Scientist: The target is a response regulator receiver domain-containing protein from Sinomicrobium: MSLKVLVIEDDVVFCRLLTKYLNNNQILTKDAQSAAQAREILAAEQFDFIITDYKLPDQDGLSVLEGIKDGPNKNAKTLLMSRFKEDDMVSRARELGVLDFVQKPIKPNELLVLLEKLK

The starting nanobody, numbered sequentially along its chain: DVQLVESGGGSVQAGGSLRLSCAASGRTSRISIVAWFRQAPGKEREFVVAIDLSLGVISYADSVKGRFTISVDNAKDTVYLQMNSLKPEDTAVYYCAAYVLSDDGRSARTYWGLGTQVTVSS

A model of the two together, with the target as the first chain:
């Protein structure tokens, strides 16, 4: 019954609060603060959910999701965090099969509820 | 902008206690999360604890759970870290951090203090 989740978020305070909150609620959660770090983790481990910020310091989060189609995470459920929806972002997310958009800022308990709903 | 000033660090023997303070000034009404991180020489900065101020949700690192307690004094815009049963492994510079929302709520930024040294001798 343990979900395994990767959170991709460049702000370390928000990222670690969220990650620790989910872990404390029996969701095995790892984090990454860049697209490059995320790709290394995704090449080595399989996750049930990948939750990525759209804006990352090196590349956008949708580019990370494009890369999972050929690896161990091709069937992972994906969520996109963003402050605003833009037409190009929405079109790319839809093509990549993103399950839902998470409008930032989001509180950890709201994300927990969403994950329980989508699992 | 938000400024964070840590205080209360020092040297103690193993098993001792210290209380760190993080005083916030500036645009403090938009602070959403306050956290403590620490960094030992030659190591990466590591998470210690964070509190979501609106929900009161607190998350501790496993290594400090049961020994450290975070608390908030809203009247003084100050966050405290009570550190009990200190171990030599707790030796580090402790940094306060605040995750601050913009006025319109559309963005957020983390501000850091300069840190306070905690040294625990065996």
């Amino acid at each position: 019954m343990s979900l395994k989740v990767l959170v991709i978020e460049d702000d370390v305070v928000f990222c670690r609060l969220l990650t620790k909150y989910l872990n404390n609620n029996q969701i095995l959660t790892k984090d990454a603060q860049s697209a490059a770090q995320a790709r290394e983790i995704l090449a080595a481990e399989q996750f049930d959910f990948i939750i990525t910020d759209y804006k990352l310091p090196d590349q956008d989060g949708l580019s990370v999701l494009e890369g999972i189609k050929d690896g161990p995470n091709k069937n992972a459920k994906t969520l996109l965090m963003s402050r605003f929806k833009e037409d190009d972002m929405v079109s790319r997310a839809r093509e990549l099969g993103v399950l839902d958009f998470v409008q930032k800022p989001i509180k950890p308990n709201e994300l927990l509820v969403l994950l329980e709903k989508l699992k | 902008d938000v400024q964070l000033v840590e205080s209360g660090g020092g040297s103690v023997q193993a098993g001792g206690s210290l209380r760190l303070s993080c005083a916030a000034s500036g645009r403090t009404s938009r602070i959403s999360i306050v956290a403590w991180f620490r960094q030992a020489p030659g190591k990466e900065r590591e998470f210690v604890v964070a509190i979501d101020l609106s929900l009161g949700v607190i998350s501790y690192a496993d290594s400090v759970k049961g020994r450290f307690t975070i608390s908030v004094d809203n009247a003084k815009d100050t966050v405290y870290l009570q550190m009990n049963s200190l171990k030599p492994e707790d030796t580090a510079v402790y940094y306060c951090a605040a995750y601050v929302l913009s006025d319109d709520g559309r963005s957020a930024r983390t501000y850091w203090g300069l840190g306070t040294q905690v040294t625990v001798s065996s």

Colleague: All structures and binding outcomes here are computed, not measured.

Scientist: The first trial gives the binder tryptophan in place of Ser54 in CDR2 and valine in place of Arg106 in CDR3. Is it a poorer binder than its parent, the starting design?

Colleague: Yes, it is predicted to be poorer. Ser54 hydrogen-bonds to target Lys107, and Arg106 rests against target Phe84. The variant has no reliable pose, so I can't tell which substitution is responsible.

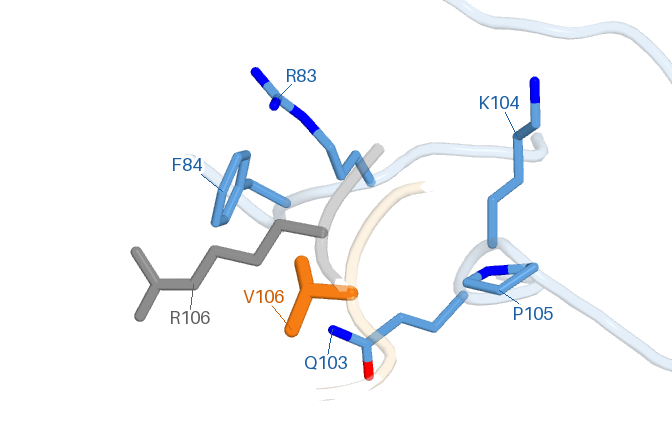
Valine in place of Arg106 near target Phe84, with old side chains gray, new ones orange and target residues blue. In every panel, a dashed line is a polar contact in that particular model; some don't hold up in repeat predictions, and the text doesn't count them.

Scientist: Is the binder improved by tryptophan in place of Ser32 in CDR1, with arginine in place of Ala108 in CDR3?

Colleague: It appears not; predicted binding worsens. Neither original residue touches the target consistently, and the variant's placement is uncertain, so contacts don't explain the decline.

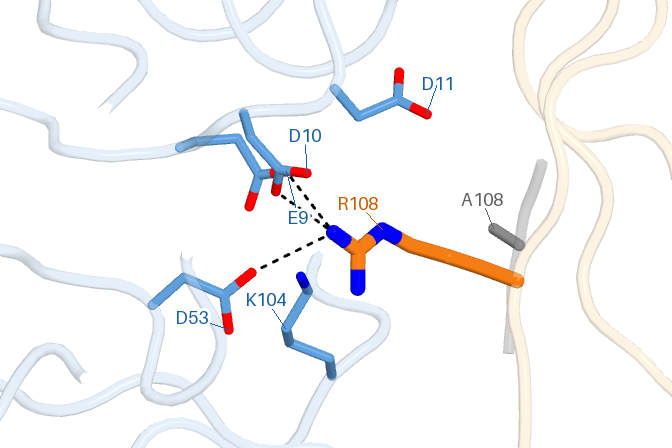
Arginine in place of Ala108, with target Glu9, Asp10 and Asp11.

Scientist: Which way does affinity shift with valine in place of Tyr99 and proline in place of Arg106, both in CDR3?

Colleague: Sharply downward, by prediction, with no dependable pose. Tyr99 lies against target Asp11 and Phe14. Valine may be too short to reach them, while proline may constrain the loop that meets target Phe84.

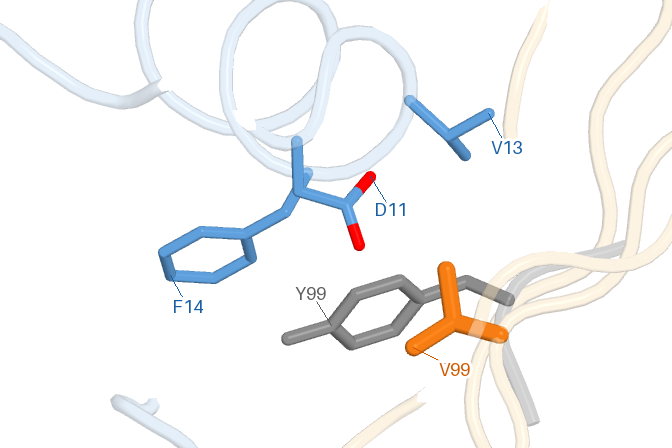
Valine in place of Tyr99, with target Asp11, Val13 and Phe14.

Scientist: Does aspartate in place of Ser59 in CDR2 help or hurt?

Colleague: It hurts the predicted binding. Ser59 sits against target Lys20, which might seem to welcome a negative charge, yet the variant can't be placed confidently. Charge pairing alone doesn't explain this, and the parent is still the starting design.

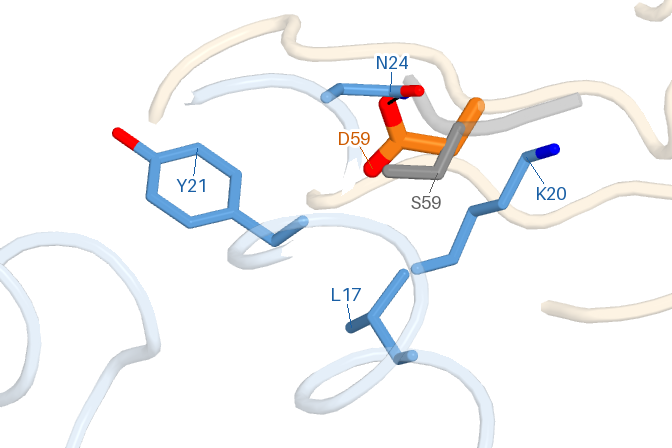
Aspartate in place of Ser59, with target Leu17, Lys20 and Tyr21.

Scientist: Against the parent, does binding improve with tryptophan in place of Ser32 and, in CDR2, leucine in place of Asp52?

Colleague: Yes, modelled binding improves, and this becomes the parent. Where serine had no stable contact, Trp32 spreads over target Phe14, Pro105, Ile106 and Lys107. Asp52 only grazed target Leu17 and Pro108, whereas Leu52 leans on target Lys107. Covering this largely nonpolar patch plausibly helps, though neither substitution can take sole credit.

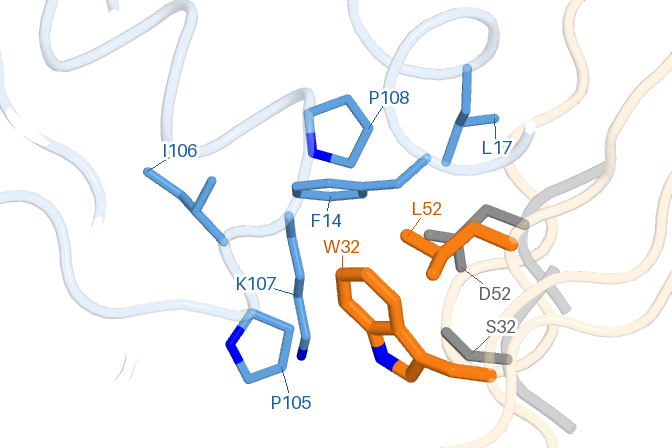
Tryptophan in place of Ser32 and leucine in place of Asp52, with target Phe14, Pro105 and Lys107.

Scientist: How does it bind with methionine in place of Gly105 and leucine in place of Ser107, both in CDR3?

Colleague: About as the parent does, in the prediction. Both original residues skim target Arg83. Met105 reaches target Pro105, and Leu107 still only skims Arg83. The extra nonpolar bulk brings no evident benefit and isn't kept.

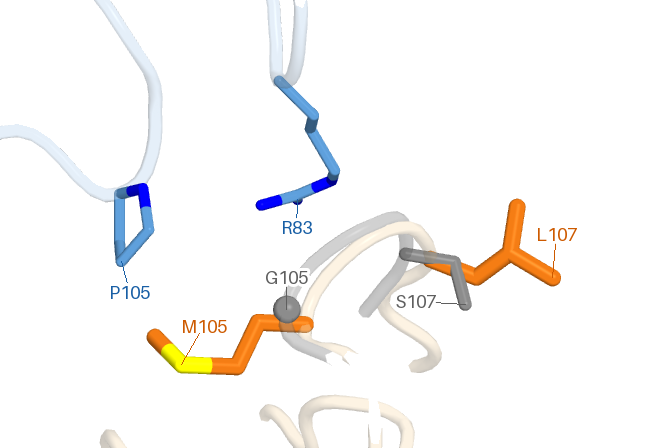
Methionine in place of Gly105 and leucine in place of Ser107, with target Arg83 and Pro105.

Scientist: Is a variant with valine in place of Leu52 and tryptophan in place of Arg106 a poorer binder?

Colleague: Yes, poorer as modelled. Val52 trades target Lys107 for Leu17 and Pro108. Trp106 turns glancing contacts into packing against target Phe84 and a backbone hydrogen bond to target Arg83, but binder Tyr99 loses target Val13. New contacts at the edge may not repay changes nearer the center.

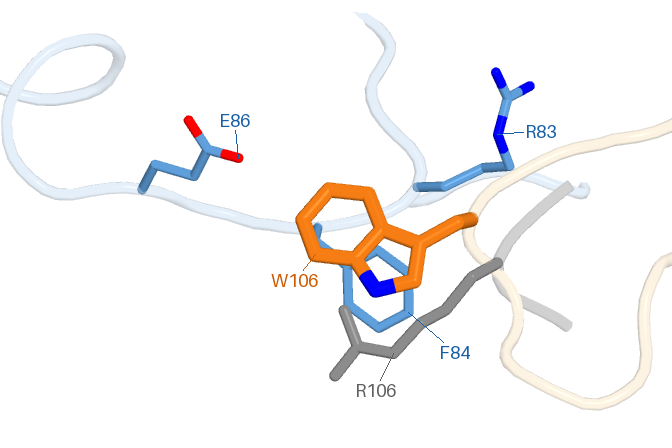
Tryptophan in place of Arg106, with target Arg83, Phe84 and Glu86.

Scientist: Is the binder improved by serine in place of Val57 in CDR2 and phenylalanine in place of Leu101 in CDR3?

Colleague: It appears not; computed binding worsens. Val57 meets the ring of target Tyr21, a contact the small, polar serine gives up. Phe101 touches target Pro105 just as leucine does. Binder Ala35, Phe47 and Leu52 also lose contacts, suggesting a looser fit overall.

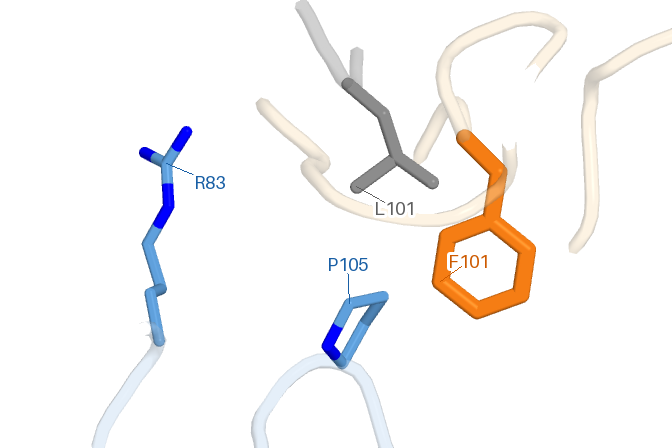
Phenylalanine in place of Leu101, with target Arg83 and Pro105.

Scientist: Predict how affinity moves with serine in place of Ala97, at the base of CDR3.

Colleague: Downward; it likely drops. Either residue only brushes target Val13, but binder Ala35 loses its contact with that valine. Perhaps a hydroxyl is unwelcome in these nonpolar surroundings.

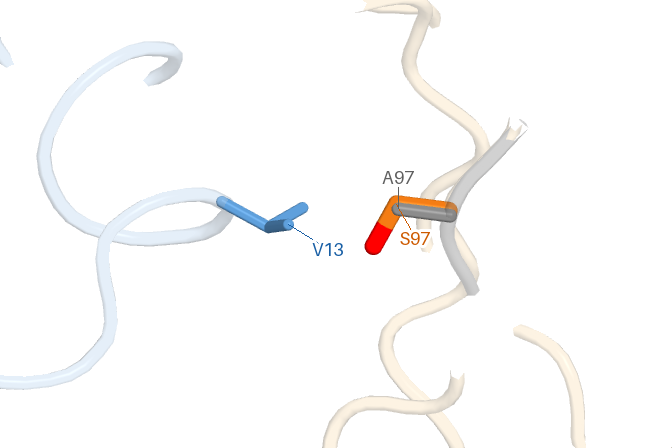
Serine in place of Ala97, with target Val13.

Scientist: Does tryptophan in place of Tyr99 help or hurt?

Colleague: It helps in the prediction and is carried forward. Tyr99 contacts target Asp11, Val13 and Phe14 and hydrogen-bonds to target Arg83. Trp99 keeps Val13 and hydrogen-bonds to Asp11, as its ring NH allows.

The pose shifts too. Binder Phe47 gains target Val13 and binder Leu55 gains target Tyr21 and Pro108, while binder Ile33 and Phe37 shed contacts. The benefit may lie in this reseating as much as in the new bond.

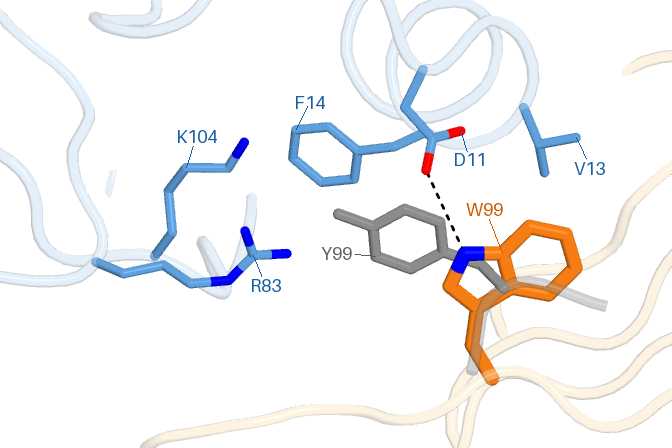
Tryptophan in place of Tyr99, with target Asp11, Val13, Phe14 and Arg83.

Scientist: Does binding improve over this parent with phenylalanine in place of Ala50 and glutamine in place of Ile58, both in CDR2?

Colleague: No, predicted binding declines steeply, and no trustworthy pose emerges. Ala50 sits against target Leu17, while Ile58 hardly reaches target Leu17 and Lys20. I suspect there's no room for a ring at 50, but the pair doesn't isolate that.

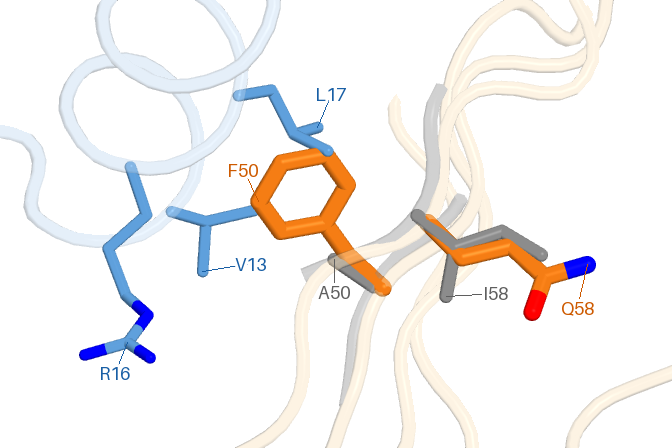
Phenylalanine in place of Ala50 and glutamine in place of Ile58, overlaid on the parent's pose, with target Val13, Arg16 and Leu17.

Scientist: How does it bind with valine in place of Leu52 alone?

Colleague: Far more weakly, by prediction, and its placement is uncertain. In this parent, Leu52 spans target Leu17 and Pro108. Valine is shorter and branches nearer the backbone, so it may fill that space less well, although it did reach both in the earlier paired trial.

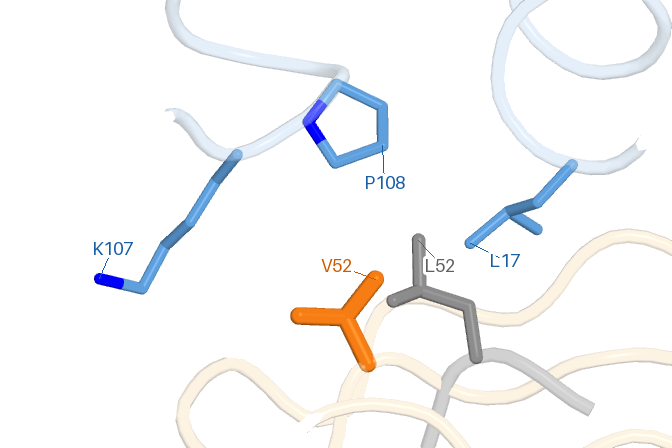
Valine in place of Leu52, with target Leu17, Lys107 and Pro108.

Scientist: Is the variant with proline in place of Ala50 a poorer binder?

Colleague: Yes, it is expected to be much poorer, and has no convincing pose. Proline lacks a backbone NH and could distort the strand holding this position against target Leu17. Both replacements tried here are consistent with a snug site suited to alanine.

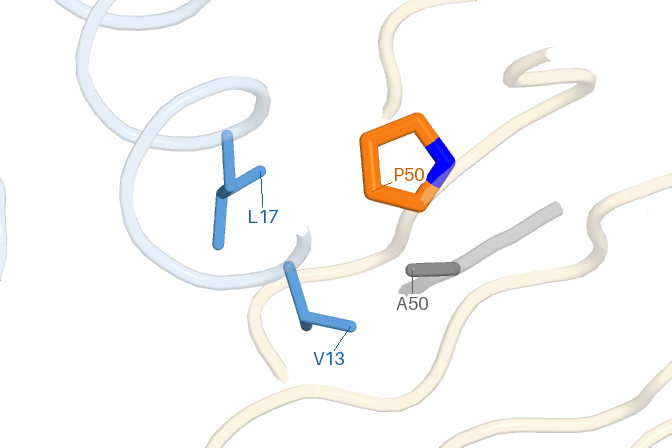
Proline in place of Ala50, with target Val13 and Leu17.

Scientist: Is the binder improved by aspartate in place of Ser59, with alanine in place of Ser107?

Colleague: It appears so from the prediction, and both enter the parent. Ser59 now hydrogen-bonds to target Arg16; Asp59 makes that a salt bridge and also touches target Lys20. Ala107 only grazes target Arg83 and Pro105, and binder Leu52 slips off target Leu17.

The same aspartate hurt the starting design, where position 59 met only Lys20. The shifted pose may have brought Arg16 within reach, though the alanine could also contribute.

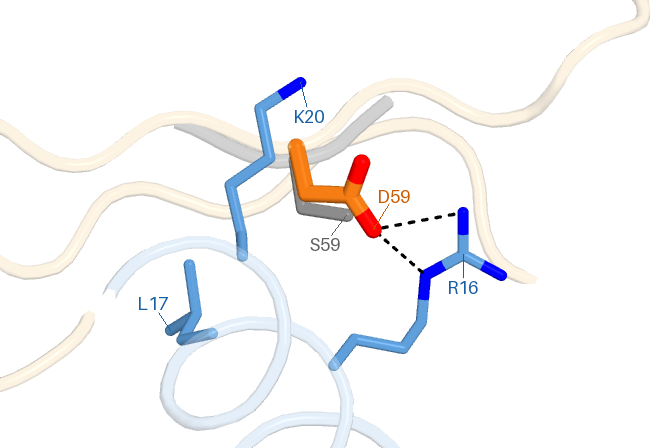
Aspartate in place of Ser59, with target Arg16, Leu17 and Lys20.

Scientist: Which way does affinity go with arginine in place of Ile51 and isoleucine in place of Leu55, both in CDR2?

Colleague: Downward; it likely falls. Position 51 scarcely meets target Leu17 either way. Ile55 retains target Tyr21 and Pro108 but loses Asn109, while binder Val57 gains target Leu17. Leucine's shape may fit better, or arginine may unsettle the loop.

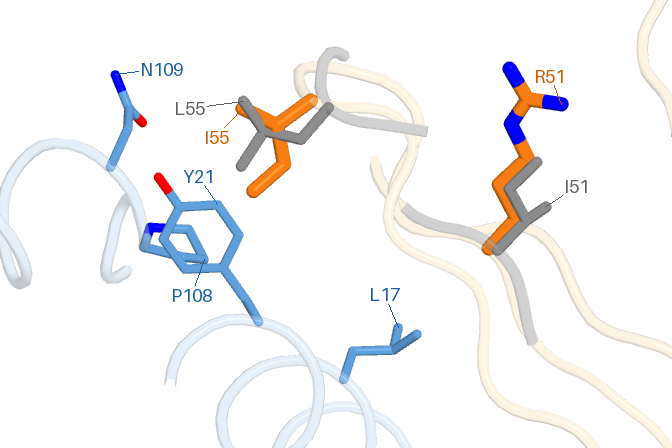
Isoleucine in place of Leu55 and arginine in place of Ile51, with target Leu17, Tyr21, Pro108 and Asn109.

Scientist: Do serine in place of Trp32 and serine in place of Asp59 help or hurt?

Colleague: They hurt predicted binding badly. Ser32 gives up target Phe14 and Pro105, just brushing Lys107, and Ser59 keeps target Lys20 but loses the Arg16 salt bridge. The pose moves, and binder Leu55 comes off target Tyr21 and Pro108. New contacts, including a salt bridge from binder Asp62 to target Lys20, evidently don't compensate.

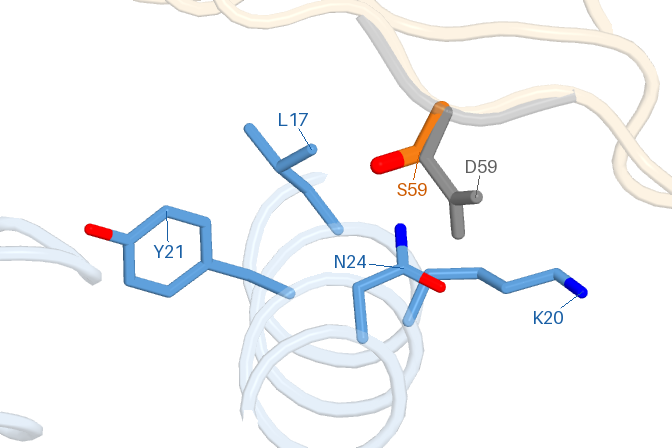
Serine in place of Asp59, with the parent overlaid on the variant's pose, near target Lys20 and Tyr21.

Scientist: Does binding improve with serine in place of Leu55 and, in CDR3, aspartate in place of Arg109?

Colleague: No, modelled binding declines. Ser55 keeps target Tyr21 but loses Pro108 and Asn109, and binder position 109 has no lasting contact either way. Binder Leu52 regains target Leu17, while binder Asp59 loses target Lys20. Leucine's reach again seems useful, though the charge reversal may matter too.

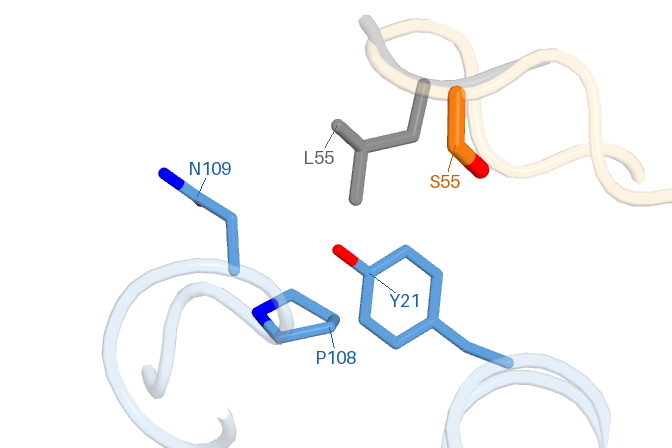
Serine in place of Leu55, with target Tyr21, Pro108 and Asn109.

Scientist: How does it bind with tyrosine in place of Trp99 and aspartate in place of Gly105?

Colleague: More tightly than the parent, by prediction, so both are kept. Gly105 barely reached target Pro105, whereas Asp105 forms a salt bridge with target Lys107. Tyr99 preserves the target Asp11 hydrogen bond and Val13 contact, and adds packing against Asp11. Binder Phe37 and Leu52 regain target Val12 and Leu17, respectively. Tryptophan alone beat tyrosine earlier, so the salt bridge may drive this gain, but it isn't isolated.

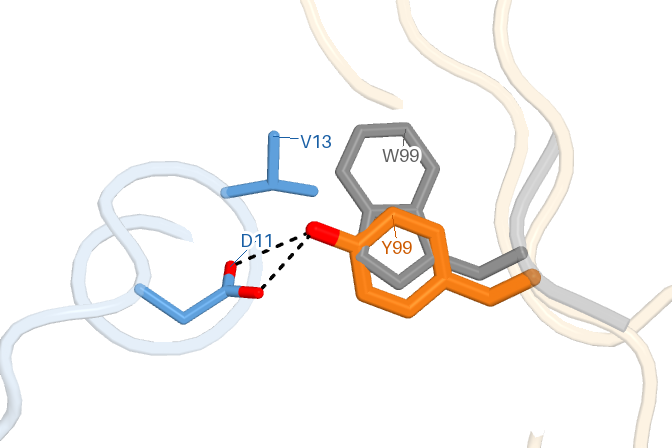
Tyrosine in place of Trp99, with target Asp11 and Val13.

Scientist: Which design is best overall?

Colleague: That one, with a confidently modelled interface and far better predicted binding than the start. It differs by Trp32, Leu52, Asp59, Asp105 and Ala107: DVQLVESGGGSVQAGGSLRLSCAASGRTSRIWIVAWFRQAPGKEREFVVAILLSLGVIDYADSVKGRFTISVDNAKDTVYLQMNSLKPEDTAVYYCAAYVLSDDDRAARTYWGLGTQVTVSS

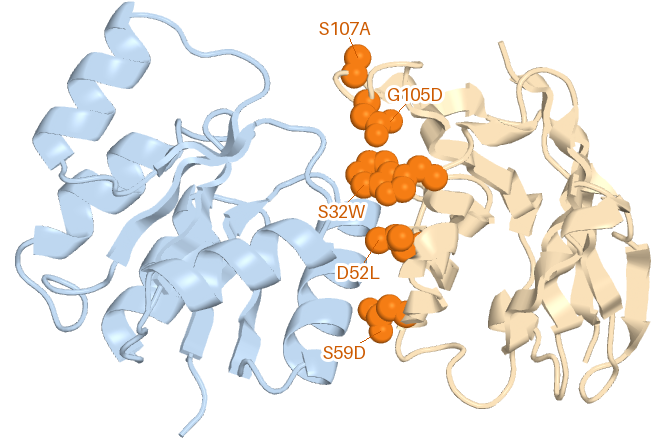
The final complex, target pale blue and binder pale orange, with side chains that differ from the start as orange spheres.

Scientist: What does this target want from a binder?

Colleague: The predictions favor nonpolar cover for a helical face and its neighboring loop. Binder Trp32 lies on target Phe14, Pro105 and Ile106, and binder Leu52, Leu55 and Val57 together cover target Leu17, Tyr21 and Pro108. Framework Phe37 and Phe47 hold target Val12 and Val13, and a small alanine at binder 50 fits against target Leu17.

Around that core, they favor an aromatic hydrogen-bond donor at binder 99 facing target Asp11, and aspartates at binder 59 and 105, provided the pose lets them reach target Arg16 and Lys107.

They disfavor valine at binder 52, proline at 50 and serine at 97. Less certainly, since these came in pairs, they argue against bulk at 50 and against shrinking 32, 55, 57 or 99.